# Reading a helical minibinder against a DUF1320 domain, one side chain at a time

The target is a DUF1320 domain-containing protein, and the sequence below may be just one domain of it. The binder is a 64-residue helical minibinder.

Target sequence: MTDRKYLPTLSELVDRLSIVQLKEVFISDHKEEYAQEISDIVHDIDAILSDENIILDGNTIRAIIVLSQMNLHIWHNESNYRKGIKDGNNLELTHGLNGIRNTAKNKIQETAGGRKDYKIDCLAAEFKDWDISWSA

Starting binder sequence: SEEEEEEELRDDMYKFMEEKSDELTDENLEKIAEEFLELVEKYVDEDDFFENYLDFFDLVDYYR

## The site

The binder sits on a mostly helical face of the target. Part of that face is nonpolar, with Ile19, Ile74, Trp75 and Leu91. Around these lie basic residues (Arg16, Lys23, Arg82, Lys86, Arg101) and polar ones such as Tyr81, Asn98 and Asn102. The binder meets it with helix 2, helix 3 and the loop between them. At the start, the binder's Phe50, Leu54 and Phe57 covered nonpolar ground, while its acidic residues faced the basic and polar rim.

Each step below tried one replacement on the current lead, the best design up to that point. Everything here is computed: the structures are predictions, and the calls on binding come from scoring the predicted interfaces, not from experiments.

## Helix 3 and the Tyr81 side of helix 2

Asn52Ala changed a helix 3 residue with no steady contact to the target. Were the binder to take on this replacement, the predicted result would be an improvement in binding, so it was kept and became part of the current lead. The new alanine touched nothing on the target either, so the contacts don't explain the gain. Alanine's general liking for helices is one possible reason.

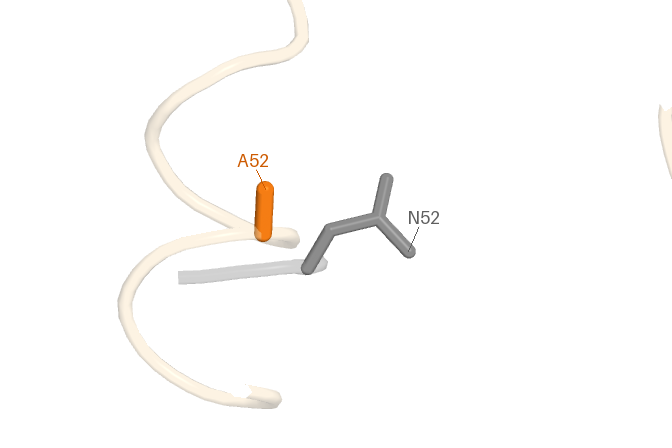
Binder replacement Asn52Ala, old side chain in gray and new one in orange; no target residue, which would be blue, is close enough to be drawn. These views use one predicted model apiece and draw its polar contacts as dashes; a bond that most other predictions lack is treated as absent in the text.

Asp58Tyr came next, further along helix 3, where the binder's Asp58 hydrogen-bonded to the target's Asn98 and Asn102. Relative to the current lead, the replacement was predicted to disfavor complex formation with the target, and Asp58 stayed. Tyr58 packed against the target's Asp117 and Ile120 instead, and the binder's Asp61 gained packing on His95. The new packing probably didn't make up for the lost polar contacts.

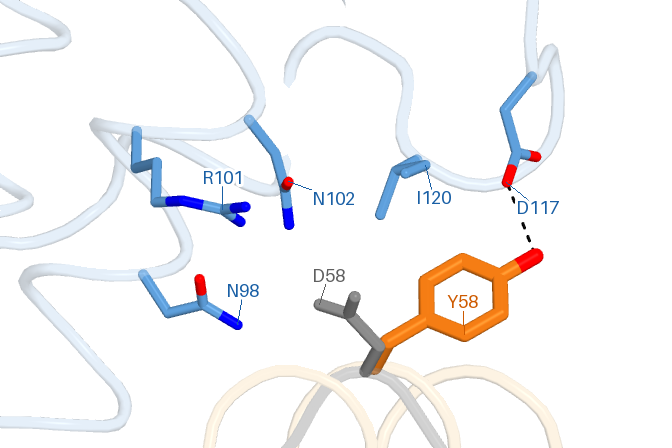
Binder replacement Asp58Tyr near the target's Asn98, Arg101, Asn102, Asp117 and Ile120.

Ala33Leu moved to helix 2, where the binder's small Ala33 only grazed the target's Leu91. With this replacement, the binder was predicted to bind the target more strongly, and Leu33 joined Ala52 in the current lead. The leucine packed against both Tyr81 and Leu91 of the target. A larger nonpolar side chain likely covered more of this nonpolar patch.

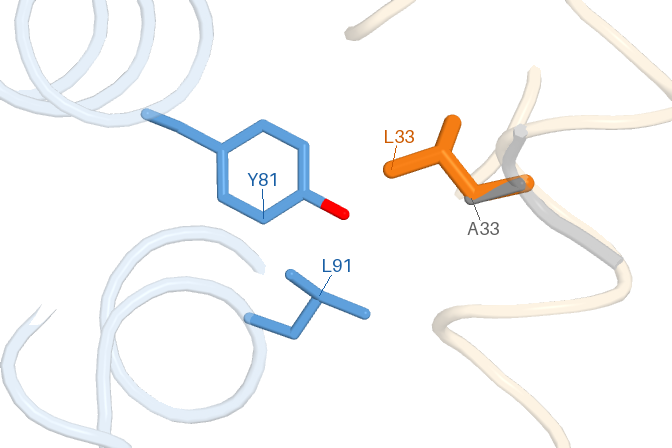
Binder replacement Ala33Leu beside the target's Tyr81 and Leu91.

## The loop at Arg82 and the far end of helix 3

Glu46Arg reversed a charge in the binder's loop, where Glu46 formed a salt bridge with the target's Arg82. Following the replacement, the modelled complex was less stable, so Glu46 was retained. Arg46 made only slight contact with Arg82. Nearby, the binder's Asp47 lost a backbone hydrogen bond to Lys23, and Tyr53 traded packing on Thr94 for packing on Arg82, while Asp58 picked up packing on Lys119. Placing one positive charge near another is the likeliest problem.

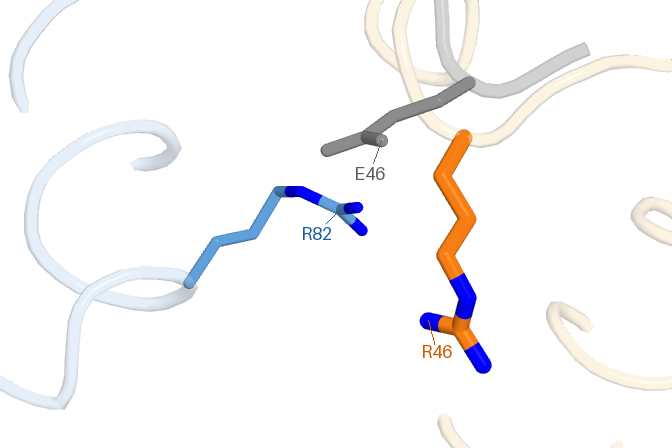
Binder replacement Glu46Arg facing the target's Arg82.

Asp61Tyr lay near the end of helix 3, where the binder's Asp61 both hydrogen-bonded to and packed on the target's His95. Once the replacement was made, the interaction with the target was, by prediction, undermined, and it was dropped. Tyr61 packed on the target's Cys122 and Leu123, and the binder's Phe50 lost its packing on Asn71. Losing the polar contact with His95 may have cost more than the new packing returned.

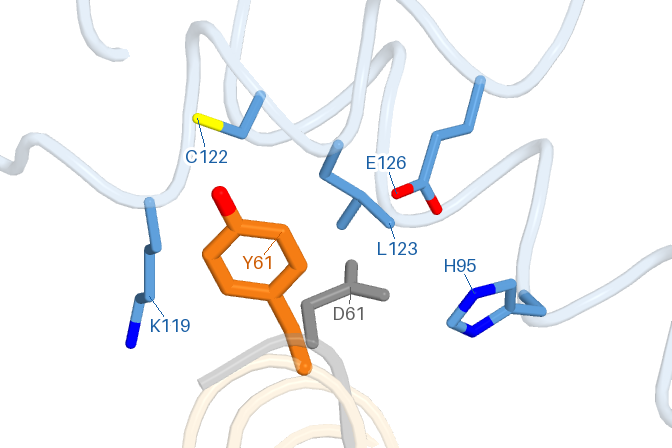
Binder replacement Asp61Tyr near the target's His95, Lys119, Cys122, Leu123 and Glu126.

## Around Tyr81, Arg82 and Arg101

Leu37Phe returned to helix 2, at a binder residue with no steady target contact. Were the binder to carry it, the expected result would be an improvement in binding, so Phe37 joined Ala52 and Leu33 in the current lead. Phe37 just reached the target's Tyr81, whose hydrogen bond passed from the binder's Glu30 to its Glu34. The larger aromatic side chain may have helped by reaching Tyr81, but so light a contact explains little.

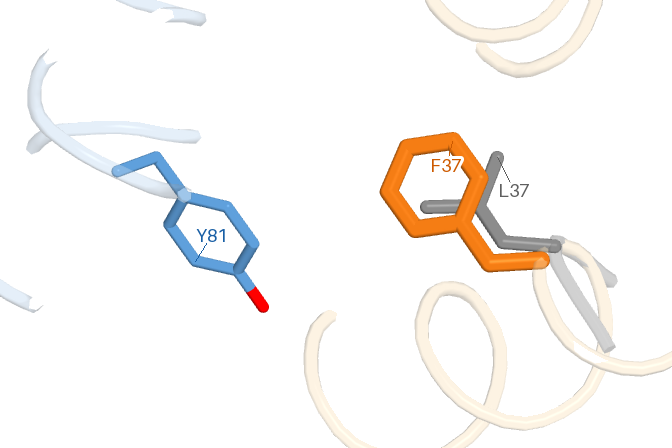
Binder replacement Leu37Phe near the target's Tyr81.

Phe49Leu was made at the start of helix 3, where the binder's Phe49 packed on the target's Arg82. Relative to the current lead, it was predicted to leave complex formation with the target unaffected, and the lead kept its phenylalanine. Leu49 still packed on Arg82, which suggests that a bulky nonpolar side chain was enough here without a ring.

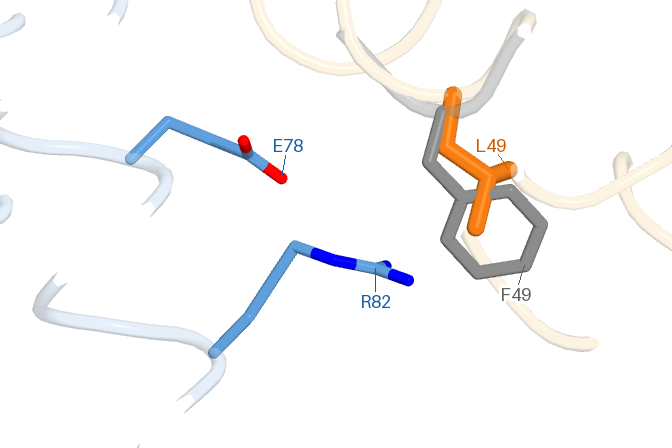
Binder replacement Phe49Leu near the target's Glu78 and Arg82.

Asp58Lys went back to the binder's Asp58, which now had a salt bridge with the target's Arg101 as well as its hydrogen bonds to Asn98 and Asn102. With lysine there, the binder was predicted to bind the target less strongly, so the aspartate remained. Lys58 had only faint contact with Asn98 and Ile120. Its positive charge cannot pair with Arg101, and, as with tyrosine, the hydrogen bonds were gone.

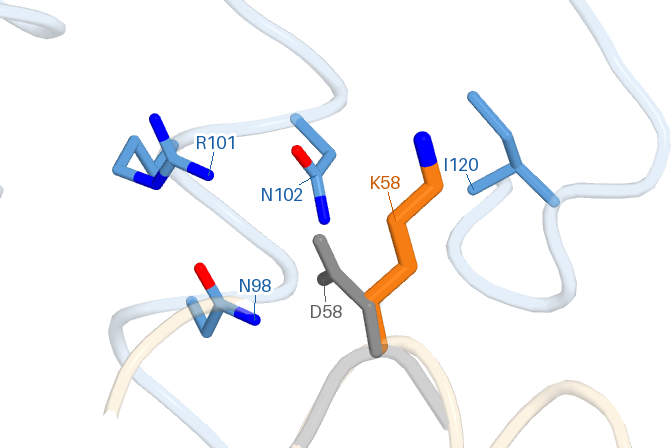
Binder replacement Asp58Lys near the target's Asn98, Arg101, Asn102 and Ile120.

Leu54Glu put a charge in the middle of helix 3, where the binder's Leu54 packed on the target's Ile74 and Arg101. Following this replacement, the complex was predicted to be equally stable, and the lead was left as it was. Glu54 gave up Ile74 and sat near the like-charged Asp15 of the target, but it packed on Arg101 and formed a salt bridge with it. Elsewhere on the binder, Glu30 packed on Leu91, Phe37 packed on Tyr81, and Tyr53 hydrogen-bonded to Asn90. The new salt bridge may have offset the lost nonpolar contact.

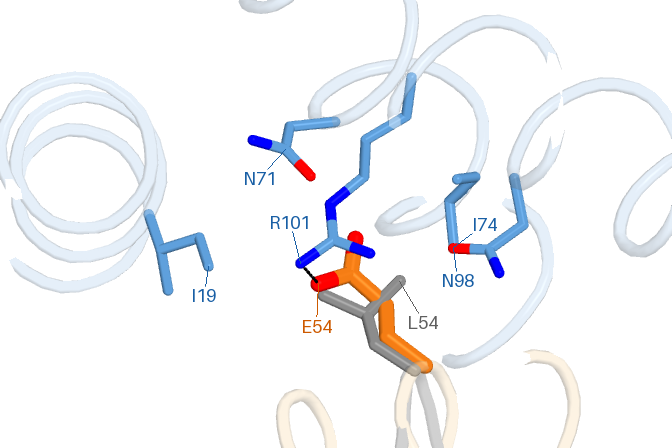
Binder replacement Leu54Glu near the target's Ile19, Asn71, Ile74, Asn98 and Arg101.

## From Lys86 to Asn98

Glu30Tyr was made on helix 2, where the binder's Glu30 packed on the target's Tyr81 and formed a salt bridge with Lys86. Once it was in place, the modelled interaction with the target was preserved at the level of the current lead, and Glu30 was kept. Tyr30 spread over Tyr81, Lys86, Asp87, Gly88 and Leu91, and its side chain hydrogen-bonded to the backbone of Asp87. The binder's Phe37 also packed on Tyr81, and Tyr53 on Asn77. In exchange, the binder lost the Lys86 salt bridge and two hydrogen bonds, Glu34 to Tyr81 and Tyr53 to Thr94. The gains and losses plausibly cancelled out.

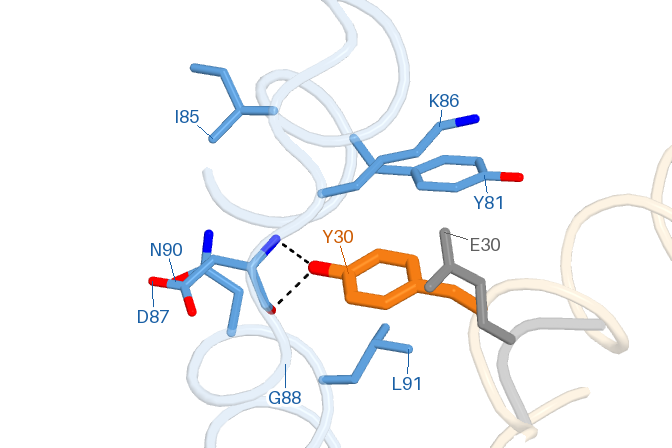
Binder replacement Glu30Tyr near the target's Tyr81, Ile85, Lys86, Asp87, Gly88, Asn90 and Leu91.

Phe57Met tested helix 3 where the binder's Phe57 packed on the target's Leu91, Thr94, His95 and Asn98. Were the binder to take it on, the predicted result would be a loss of binding, so Phe57 stayed. Met57 packed on the same four residues, and the binder's Tyr53 even gained packing on Leu91. The list of contacts therefore doesn't account for the loss, though the missing aromatic ring is a fair suspect.

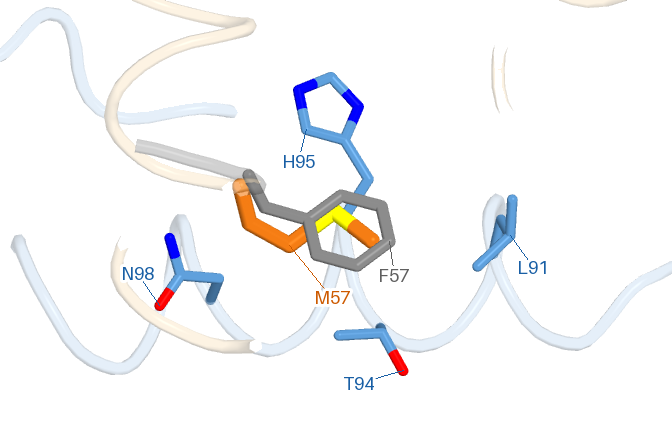
Binder replacement Phe57Met near the target's Leu91, Thr94, His95 and Asn98.

## From Arg16 and Lys23 across to Leu91

Glu51Gly removed a whole side chain from helix 3, where the binder's Glu51 formed salt bridges with the target's Arg16 and Lys23. Relative to the current lead, the replacement was predicted to disfavor complex formation with the target, and the glutamate was kept. Gly51 had no steady contact, and the binder's Asp47 lost its backbone hydrogen bond to Lys23. The loss of a negative charge between two positive ones is the simplest explanation.

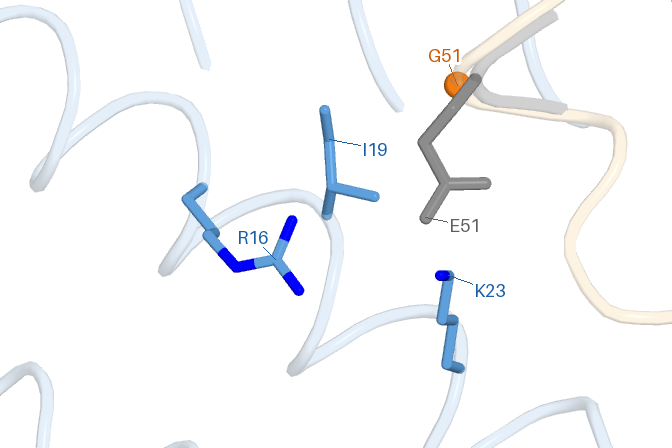
Binder replacement Glu51Gly near the target's Arg16, Ile19 and Lys23.

Phe57Leu took another look at the binder's Phe57 and its packing on Leu91, Thr94, His95 and Asn98 of the target. With leucine there, the binder was predicted to bind less strongly, and the phenylalanine remained. Leu57 no longer packed on Leu91. The binder's Leu29 did so instead, and Phe37 packed on Tyr81, but Glu30 lost its packing on Tyr81, and the hydrogen bonds from Glu34 to Tyr81 and Tyr53 to Thr94 disappeared. Like methionine, leucine lacks the aromatic ring, which may be what this spot needs.

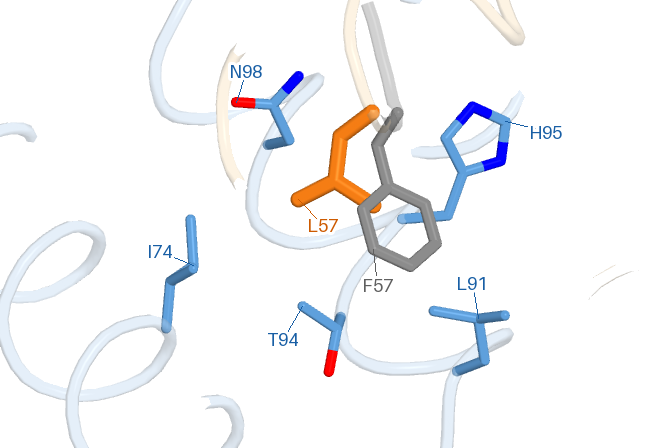
Binder replacement Phe57Leu near the target's Ile74, Leu91, Thr94, His95 and Asn98.

Leu33Asn swapped out the leucine introduced earlier on helix 2, which packed on the target's Tyr81 and Leu91. Following the replacement, the complex was predicted to be less stable, so Leu33 stayed in the lead. Asn33 kept Leu91 but lost Tyr81. The binder's Glu30 and Glu34 also let go of Tyr81, while Tyr53 gained packing on Leu91. A polar side chain is probably a poor match for this largely nonpolar contact.

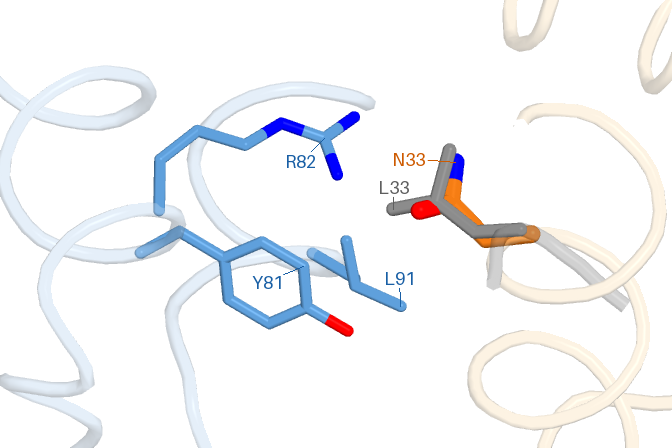
Binder replacement Leu33Asn near the target's Tyr81, Arg82 and Leu91.

## The end of the loop and the start of helix 3

Asp47Asn removed a charge from the loop, where the binder's Asp47 packed on the target's Ile27 and its backbone hydrogen-bonded to Lys23. Once the replacement was made, the interaction with the target was, by prediction, preserved as in the current lead, which was left unchanged. Asn47 kept both contacts. Since that hydrogen bond comes from the backbone, the side chain's charge probably mattered little.

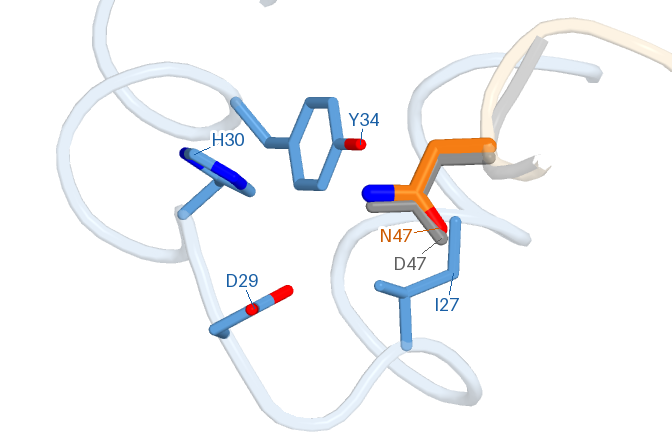
Binder replacement Asp47Asn near the target's Ile27, Asp29, His30 and Tyr34.

Phe50Leu affected the binder's Phe50, which packed on the target's Ile19, Ile74 and Trp75. Were the binder to take on this leucine, the expected result would be a loss of binding, so Phe50 was kept. Leu50 packed on the same three residues, and the binder's Glu30 gained a hydrogen bond to Tyr81. Again the contacts leave the loss unexplained, but the missing ring may matter beside Trp75.

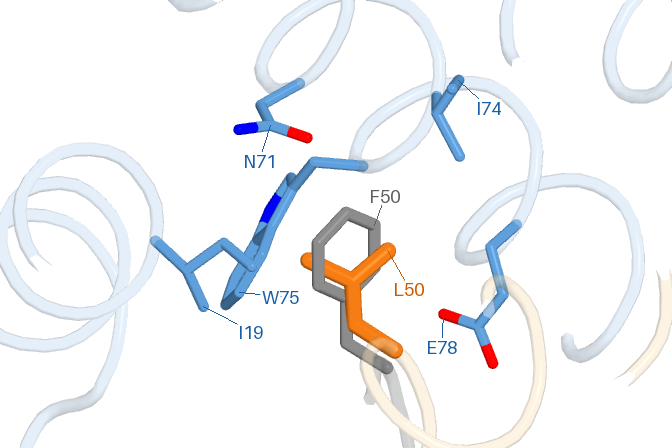
Binder replacement Phe50Leu near the target's Ile19, Asn71, Ile74, Trp75 and Glu78.

Phe49Tyr revisited the binder's Phe49 and its packing on the target's Arg82. Relative to the current lead, tyrosine was predicted to leave complex formation with the target unaffected, and it was not carried forward. Tyr49 had only light contact with Glu78 and Arg82, while the binder's Glu30 gained a hydrogen bond to Tyr81. The side chain remained large, which may be why so little changed.

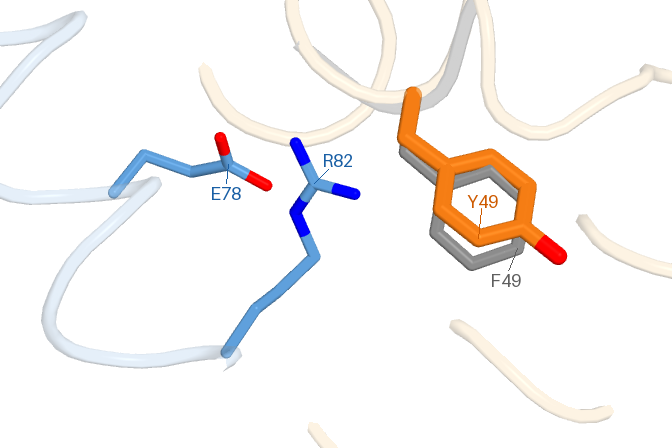
Binder replacement Phe49Tyr near the target's Glu78 and Arg82.

Phe50Tyr kept a ring at the binder's Phe50, over Ile19, Ile74 and Trp75 of the target. With this replacement, the binder was predicted to bind the target just as strongly, and the lead retained Phe50. Tyr50 held all three contacts and added hydrogen bonds to both the side chain and the backbone of Asn71. Keeping the ring may have preserved binding, though the added hydrogen bonds brought no predicted gain.

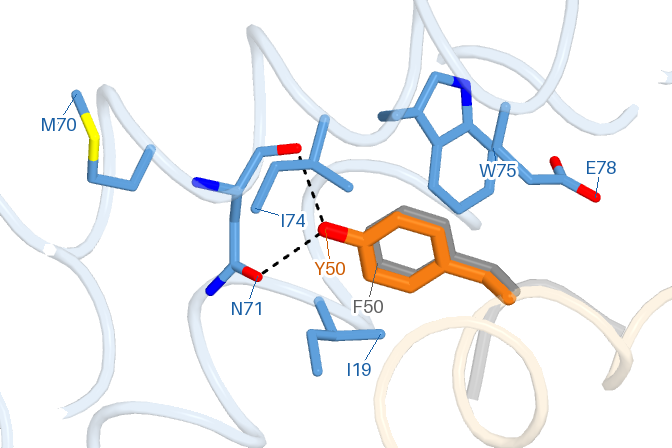
Binder replacement Phe50Tyr near the target's Ile19, Met70, Asn71, Ile74, Trp75 and Glu78.

Phe49Ser cut the binder's Phe49, which packed on the target's Arg82, down to a small polar side chain. Following this replacement, the modelled complex was less stable, and Phe49 was kept. Ser49 made only weak contact with Glu78 and Arg82. Tyrosine's contacts were similarly light without a predicted loss, so the shortage of bulk is the likelier reason.

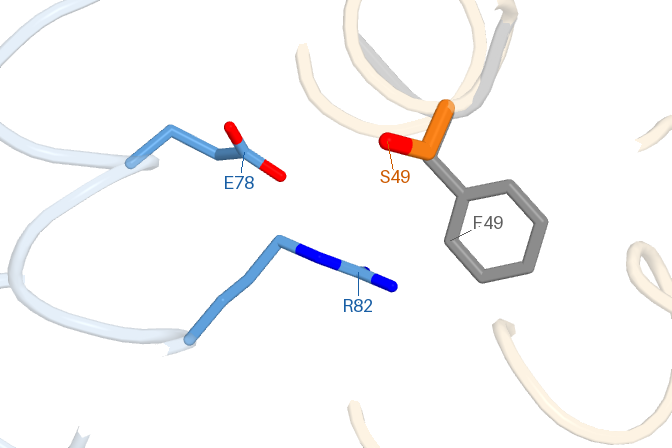
Binder replacement Phe49Ser near the target's Glu78 and Arg82.

## The complete complex

The best design overall was the starting binder with Asn52Ala/Ala33Leu/Leu37Phe. It was predicted to bind far better than the start, with a confidently modelled interface.

Final binder sequence: SEEEEEEELRDDMYKFMEEKSDELTDENLEKILEEFFELVEKYVDEDDFFEAYLDFFDLVDYYR

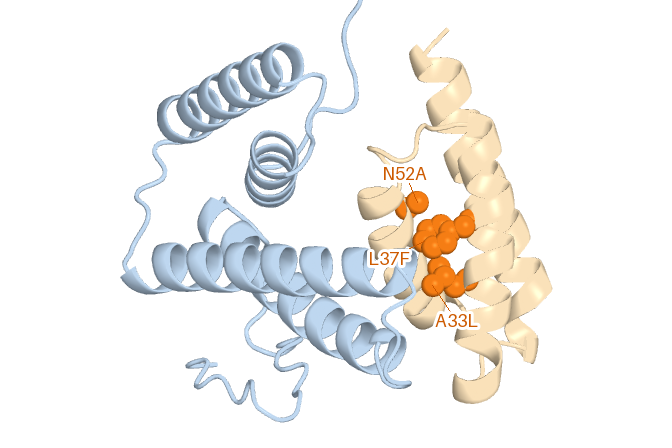
The whole final complex, with the target in pale blue, the binder in pale orange and the side chains that differ from the start as orange spheres.

## What this target wants from a binder

The predictions favor a nonpolar core with an acidic rim. In the core, binder positions 50 and 57 call for aromatic side chains. Tyrosine did as well as phenylalanine at 50, leucine fell short at both, and methionine fell short at 57. Position 33 favors leucine over alanine or asparagine, against the target's Tyr81 and Leu91. Position 49 needs bulk near Arg82, but not necessarily a ring.

On the rim, the predictions favor keeping Glu46 opposite Arg82, Glu51 between Arg16 and Lys23, Asp58 by Asn98, Asn102 and Arg101, and Asp61 at His95. Positive charge is best avoided at 46 and 58, as is tyrosine at 58 and 61, even where it finds new packing.

Other positions are more forgiving. Glu30 could become tyrosine, Asp47 asparagine and Leu54 glutamate with no predicted change. The gains from Ala52 and Phe37 are worth keeping, but their contacts barely explain them, so they make weaker general rules.